# Fitting a minibinder to universal stress protein G

A methionine on the last strand of bacterial universal stress protein G lies within the site studied here, which also takes in neighboring helices and loops. The binder has 69 residues, with four strands and a helix.

Target sequence: MSLSLLNLTRQLDPLITRAHSGREFQGRQQDMFKTIAVPFDLAHADKQIRAIDTAADLAKLYGASLTLVGVTSNMPGSSAHNPKEFADKLVEYAKTQSARTGVTFETHSSVSHDIAIDLEKKLNEAVHEIGADLVVMASHVPGFRDYLFRSHASNLATHTDLSVMIVR

Starting binder: GPDDLDVELIVMYRPSPDRVEPEVVRLIVADGVLTIEYRGERKSIPSDDARELFYEASKAVGEIVRALR

Folding the sequences together gives this model.
Amino acid sequence: MSLSLLNLTRQLDPLITRAHSGREFQGRQQDMFKTIAVPFDLAHADKQIRAIDTAADLAKLYGASLTLVGVTSNMPGSSAHNPKEFADKLVEYAKTQSARTGVTFETHSSVSHDIAIDLEKKLNEAVHEIGADLVVMASHVPGFRDYLFRSHASNLATHTDLSVMIVR
Amino acid sequence: GPDDLDVELIVMYRPSPDRVEPEVVRLIVADGVLTIEYRGERKSIPSDDARELFYEASKAVGEIVRALR
């Protein structure tokens, strides 16, 4: 059976109406997303709080696991000569957000030899290693714009059912 | 404000395992309006609580997509 917009919207209209009444939440909706990855730029944490809050809400909604993904550099002259220090700071941030939101944030840290060149590759590798089926990320962080563009094309080429949420 | 939701969810699925190109459903919430886009067709649904509407619509799309597989 092919999906059409008319069939989709007709199937959604009764569910949308019931959602407004508040009577549809007797059971868990567990099959849509199980594992959420949040690509996260620790240096610009203040610009990503809407994405963090949205990811936490979705993790509660789906009963999904939730992982912050950070990439740091080990190149000379970078702010992260110490990848352990970066990982520790990411874990500390995750603990703070977990306490604030009531949802446990796991962490995944990767080391790049040159973030300007391979950020997208490192993020894709992390998403695959986590086994994520949803990516939630902020749209306003410059490095993430290139990631979003390339990840959409890569997902089509790899036959994965990876969904992407962009929080503006 | 911080309670406003401006988000796009791009749901991708394949109706059969040998299909190269996935089907794509877009759910967009902006300015208290949910827009559903599929194959170039759009429907917009205004709501008093766009965040709750978005989450309920995402669950309903997931159920429909799973039923179509």

All structures and binding effects described here are computed, not measured. Each variant is made from the working design, the best so far, and compared with it.

## 1. Position 69

The binder's Arg69 forms a salt bridge with the target's Asp161. What follows from changing arginine 69 to glutamine?

Predicted affinity increases, and this variant becomes the working design. Gln69 makes no lasting target contact, so the salt bridge appears dispensable, although the contacts do not explain the gain.

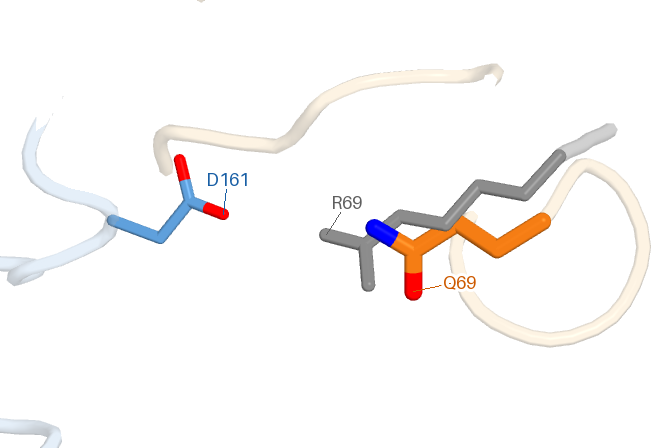
Arginine 69 to glutamine near Asp161, with the old side chain gray, the new one orange and target residues blue. Throughout, dashed lines are the polar contacts of just the one model drawn; the text follows the consensus of the predictions, so the two can differ.

## 2. Positions 20 and 55

The binder's Val20 has no stable target contact, while its Tyr55 rests against the target's Leu58 and Leu61. How do valine 20 to threonine and tyrosine 55 to serine fare?

The variant is predicted to bind much more weakly. The binder moves, Thr20 gains a backbone hydrogen bond to the target's His159, and Ser55 only grazes Leu61. Losing the ring's cover over the leucines is a plausible cause.

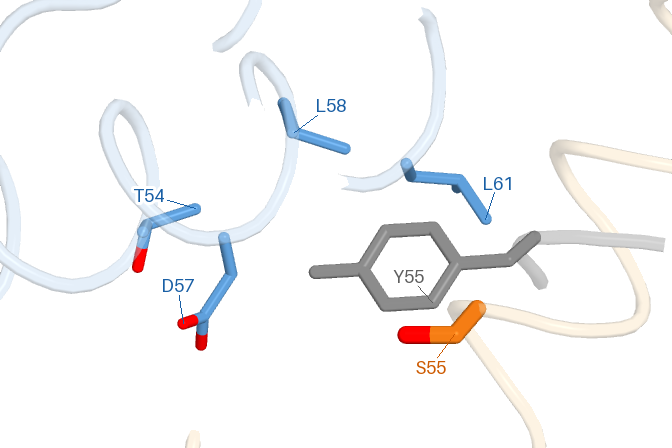
Tyrosine 55 to serine, with the target's Thr54, Asp57, Leu58 and Leu61.

## 3. Positions 8 and 21

The binder's Glu8 pairs backbones with the target's Ile166 and forms a salt bridge with its Arg168; binder Glu21 has no regular partner. What about glutamate 8 to valine with glutamate 21 to asparagine?

The pair ranks far worse. Val8 keeps the backbone bond but loses the salt bridge, and Asn21 finds no partner. Either mutation could be responsible.

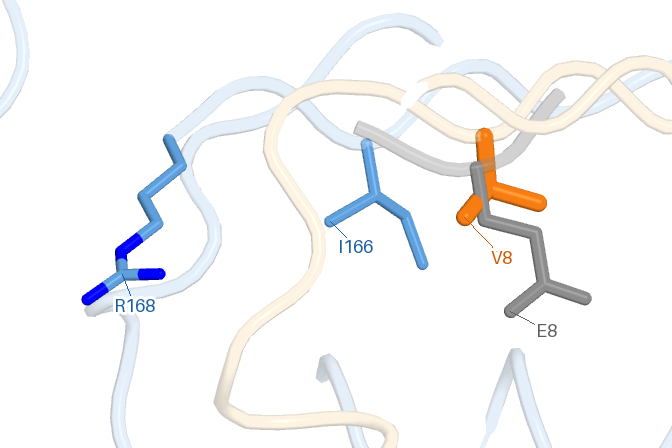
Glutamate 8 to valine beside the target's Ile166 and Arg168.

## 4. Positions 41 and 55

The binder's Glu41 lies against the target's Leu5, and its Tyr55 covers target Leu58 and Leu61. What happens with glutamate 41 to methionine and tyrosine 55 to threonine?

Predicted affinity decreases. Met41 leaves Leu5, and Thr55 reaches only Leu61. As with serine, a small residue at 55 seems to cover this hydrophobic patch poorly, though position 41 may share the blame.

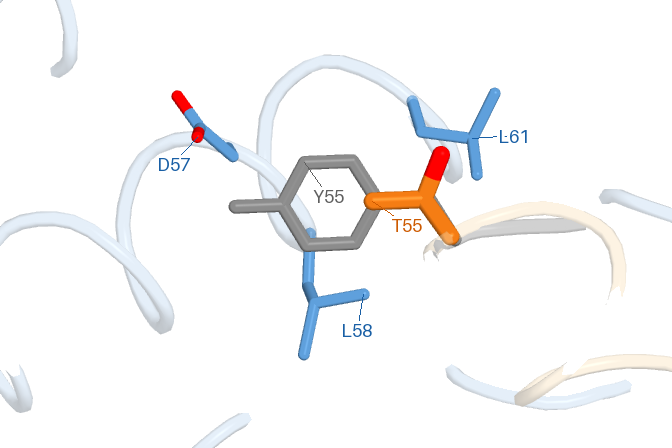
Tyrosine 55 to threonine near the target's Asp57, Leu58 and Leu61, with the old binder overlaid on the new pose.

## 5. Positions 9 and 57

The binder's Leu9 sits against the target's Met165, and its Ala57 brushes target Leu12. What is the effect of leucine 9 to alanine plus alanine 57 to tyrosine?

The variant comes out far behind in the prediction, with no reliable placement on the target. Alanine may leave a cavity, or tyrosine may crowd the target's helix.

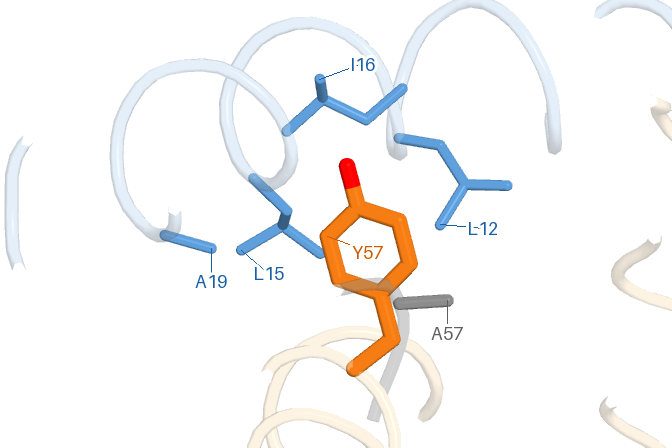
Alanine 57 to tyrosine, with the target's Leu12, Leu15, Ile16 and Ala19.

## 6. Positions 7 and 36

The binder's Val7 and Ile36 touch the target's Val167 and Leu12, respectively. How does the ranking respond to valine 7 to alanine and isoleucine 36 to valine?

It is about unchanged, and the working design stays. Both smaller residues keep their partners as the binder resettles, suggesting that these contacts tolerate some trimming.

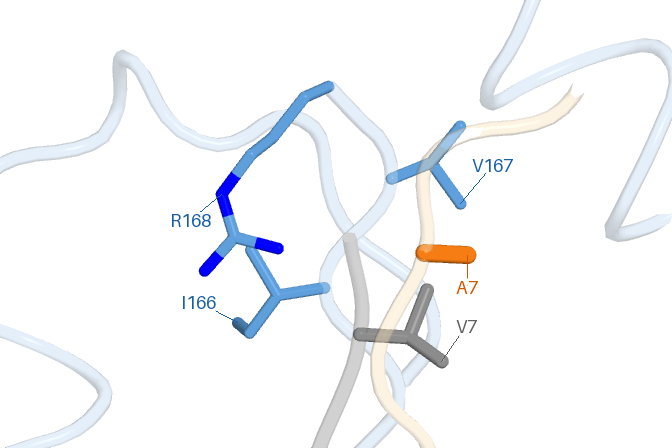
Valine 7 to alanine beside the target's Ile166, Val167 and Arg168.

## 7. Positions 14 and 56

The binder's Arg14 skims the target's His159, Thr160 and Asp161, and its Glu56 meets target Ala19. Where do arginine 14 to lysine and glutamate 56 to tyrosine lead?

The combination is computed to be unfavorable. Lys14 gains a backbone hydrogen bond to Asp161, and Tyr56 touches Ala19 and target Phe25, hydrogen-bonding to the latter's backbone. Binder Lys59 loses Phe25, so the ring may merely displace an existing contact.

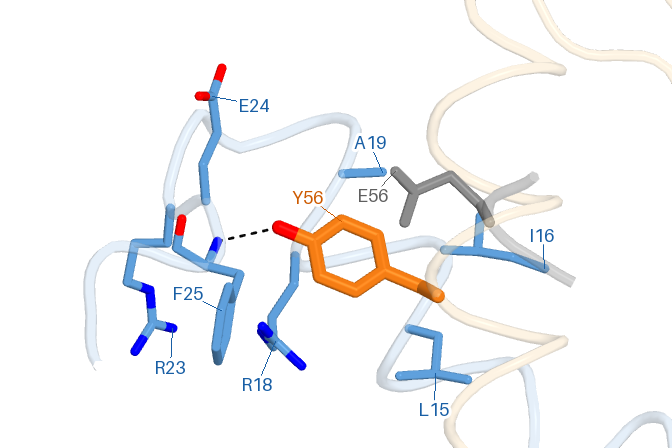
Glutamate 56 to tyrosine, with target residues including Ala19 and Phe25.

## 8. Position 21

The binder's Glu21 has no persistent target contact. What does glutamate 21 to leucine do?

The variant ranks worse. Leu21 scarcely reaches the target's Ala153, and the repositioned binder trades contacts with target Phe25 and Leu15 for others with Arg145 and Phe149. Since the asparagine variant also falls behind, glutamate may help indirectly, perhaps through its charge.

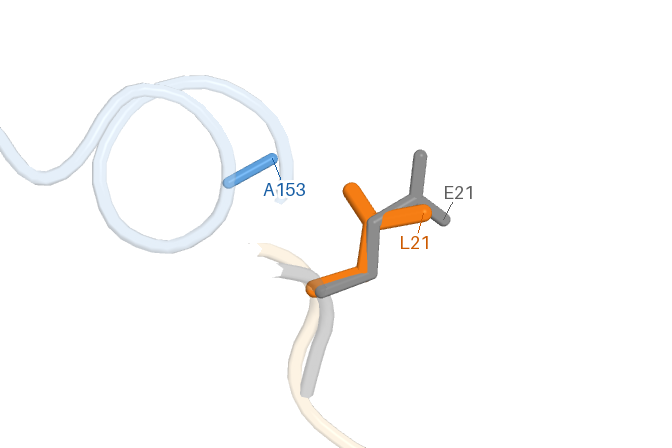
Glutamate 21 to leucine near the target's Ala153, with the old binder overlaid on the new pose.

## 9. Positions 52 and 54

The binder's Glu52 has no settled target partner, and its Phe54 leans on the target's Met165. What comes of glutamate 52 to arginine and phenylalanine 54 to tyrosine?

The variant is predicted to bind more tightly, and both mutations are kept. Arg52 brushes target Arg23, while Tyr54 retains Met165. In an altered pose, binder Glu8 switches its salt bridge from target Arg168 to Arg145, and binder Ile10 meets target Phe149. The gain may lie in this reseating, which cannot be assigned to either mutation.

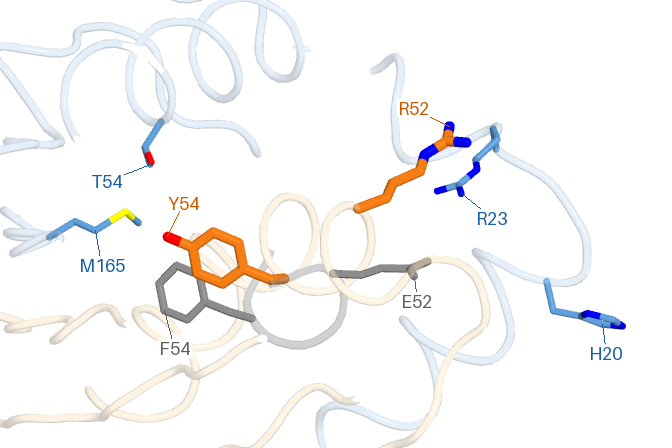
Glutamate 52 to arginine and phenylalanine 54 to tyrosine, with the target's His20, Arg23, Thr54 and Met165.

## 10. Positions 36 and 41

The binder's Ile36 lightly touches the target's Leu5, Leu8 and Leu12, and its Glu41 rests on Leu5. How do isoleucine 36 to methionine and glutamate 41 to aspartate compare?

Predicted affinity decreases sharply. Met36 reaches target Leu12 and Ile16, but the shorter Asp41 loses Leu5. The binder also moves, loosening its first strand's side-chain contacts with target Arg145, Ile166 and Leu148, which may outweigh the local gain.

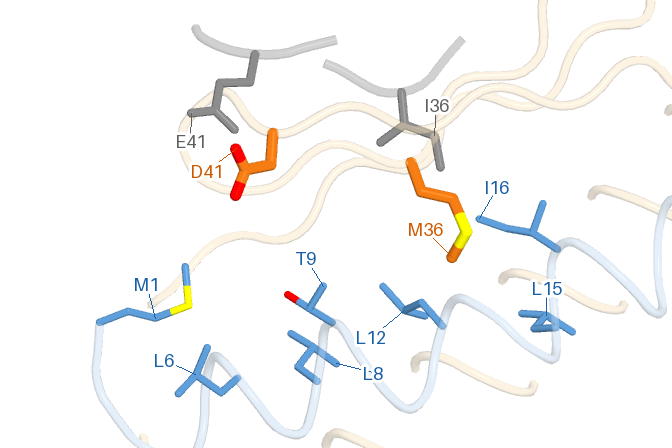
Isoleucine 36 to methionine and glutamate 41 to aspartate, with target residues including Leu8, Leu12 and Ile16.

## 11. Positions 9 and 68

The binder's Leu9 contacts the target's Met165, and its Leu68 contacts target Asn7. What results from leucine 9 to methionine with leucine 68 to serine?

The variant ranks far worse, and its binding position is uncertain. Both replacements of Leu9 share this outcome, hinting that leucine's shape matters, but each comes with a second mutation.

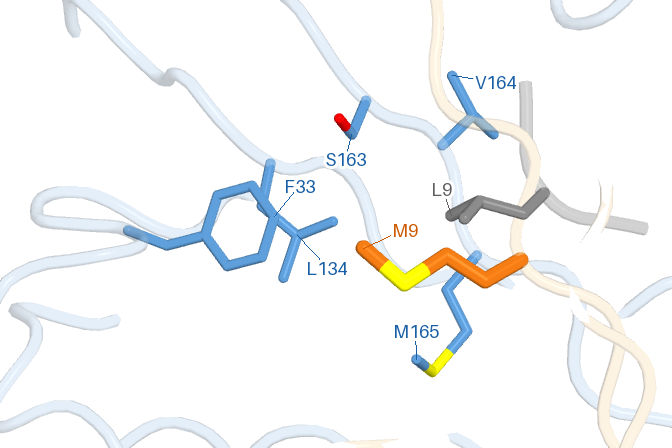
Leucine 9 to methionine, with target residues including Phe33, Leu134 and Met165.

## 12. Positions 56 and 58

The binder's Glu56 now touches the target's Leu61 and makes a backbone hydrogen bond to its Tyr62. Binder Ser58 skims target Phe33, Leu58, Tyr62 and Met165. What about glutamate 56 to leucine and serine 58 to leucine?

The pair comes out far ahead in the prediction and is carried forward. In a new pose, Leu56 meets target Leu15 and Ile16, while binder Leu58 lies against target Asp57 and Leu58 and makes a backbone hydrogen bond to Tyr62. Binder Tyr54 hydrogen-bonds to Asp57, and binder Leu9 leaves Met165. Burying leucines against largely hydrophobic helices probably helps.

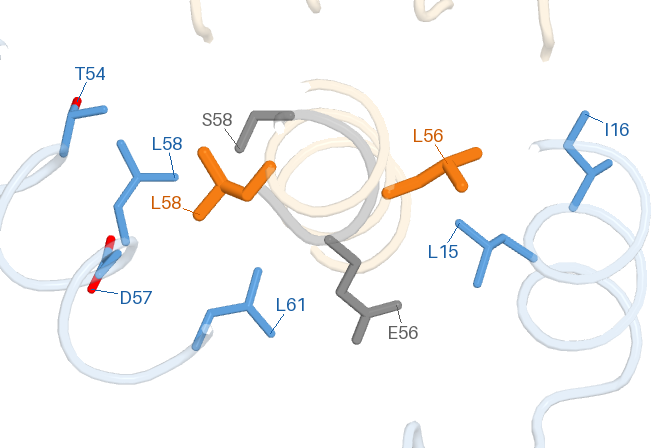
Glutamate 56 to leucine and serine 58 to leucine near the target's Leu15, Ile16, Asp57 and Leu58, with the old binder overlaid on the new pose.

## 13. Positions 43 and 65

The binder's Lys43 touches the target's Leu5, hydrogen-bonds to Thr9 and forms a salt bridge with Asp13. Binder Val65 meets target Met32 and Phe33. How do lysine 43 to valine and valine 65 to isoleucine fare?

Predicted affinity holds roughly level, so neither is adopted. Val43 keeps Leu5 and Thr9 without the polar bonds, and Ile65 exchanges Met32 for target Ser163. The salt bridge seems inessential.

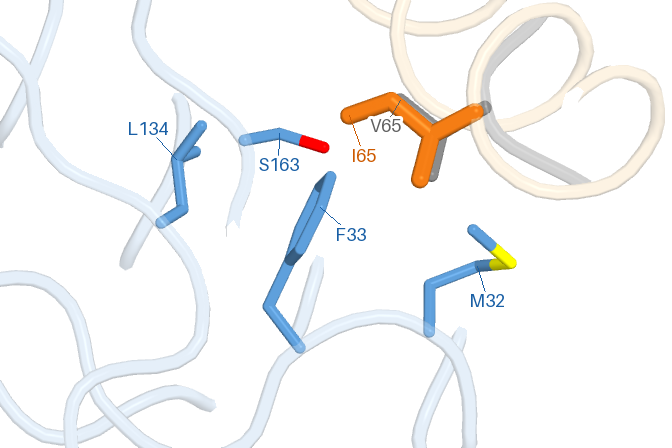
Valine 65 to isoleucine, with the target's Met32, Phe33, Leu134 and Ser163.

## 14. Positions 8 and 43

The binder's Glu8 forms salt bridges with the target's Arg145 and Arg168, and its Lys43 with target Asp13. What follows from glutamate 8 to arginine and lysine 43 to arginine?

The variant ties with the working design, which stays. Arg43 preserves its salt bridge. Arg8 brings a like charge near Arg168 but keeps the backbone bond to target Ile166. Acidity here appears optional in this pose, so the earlier valine variant may suffer for another reason.

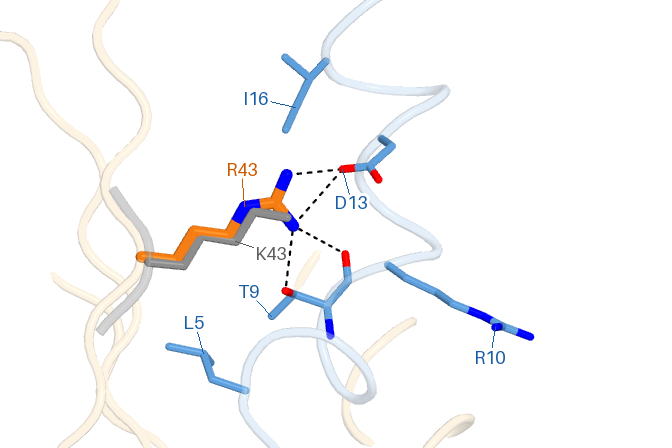
Lysine 43 to arginine, with target residues including Leu5, Thr9 and Asp13.

## 15. Positions 45 and 56

The binder's Ile45 touches the target's Ile16, and its Leu56 touches both Leu15 and Ile16. What happens with isoleucine 45 to valine and leucine 56 to glutamate?

The computed effect is about neutral, and the working design is retained. The binder slides, and neither new residue holds a target contact. Since glutamate can return at 56, the earlier large gain probably owes more to binder Leu58, though that mutation is never tested alone.

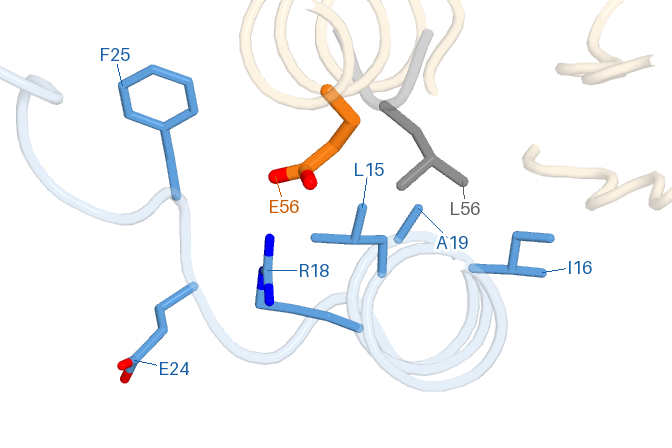
Leucine 56 to glutamate, with target residues including Leu15, Ile16 and Ala19.

## 16. Positions 25 and 55

The binder's Val25 grazes the target's Leu8, and its Tyr55 now only brushes target Asp57. What do valine 25 to tyrosine and tyrosine 55 to tryptophan bring?

The ranking hardly moves, and neither is kept. Both larger rings press against those same partners, but binder Tyr38 loses target Leu5 and Leu8, possibly cancelling any benefit.

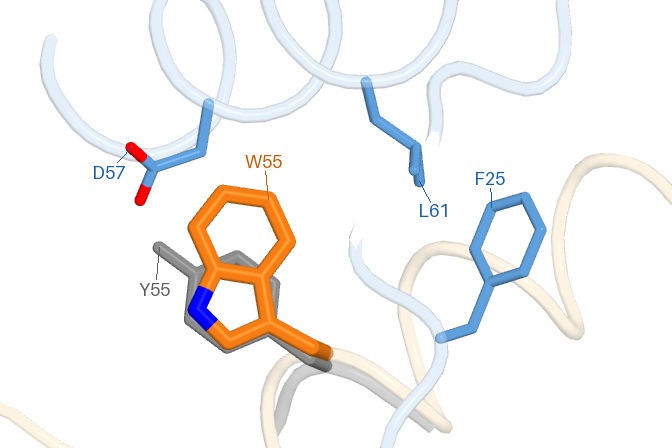
Tyrosine 55 to tryptophan, with the target's Phe25, Asp57 and Leu61.

## The resulting design

The best design is variant 12, carrying Arg52, Tyr54, Leu56, Leu58 and Gln69. It ranks far better than the start, and its interface is predicted with confidence.

Final binder: GPDDLDVELIVMYRPSPDRVEPEVVRLIVADGVLTIEYRGERKSIPSDDARRLYYLALKAVGEIVRALQ

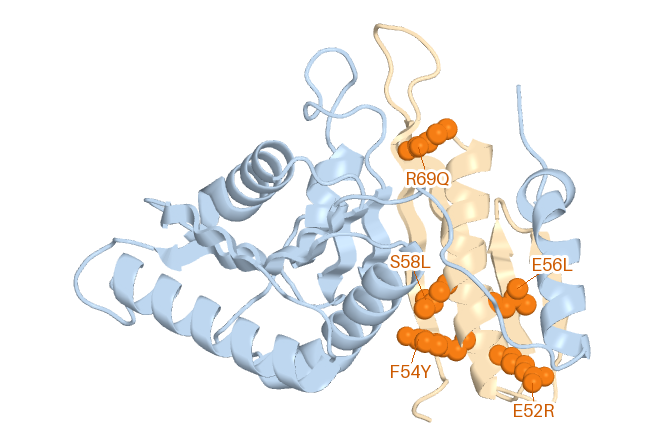
The final complex, with the target pale blue, the binder pale orange and side chains that differ from the start as orange spheres.

## What this target wants

The modelled interface rests on backbone pairing between binder positions 6, 8, 10 and 12 and the target's Leu162 to Arg168. The binder's helix supplies hydrophobic cover, with Val61 and Val65 against the target's patch of Met32, Phe33 and Met165, and Ala60, Ile64 and Leu68 against target Leu8 or Leu12.

The predictions favor leucine at binder position 58 and, less clearly, 56, along with Arg52 and Tyr54 as a pair and glutamine at 69. They also favor keeping Leu9, Glu21, Glu41 and an aromatic residue at 55, though only position 21 is tested alone among these. Variants with small polar residues at 55 or 68, methionine at 36, or tyrosine at 56 or 57 all fall behind, each alongside another mutation. Salt bridges from positions 8, 43 and 69 appear dispensable, and added contacts are no guarantee of better predicted binding when others are lost in exchange.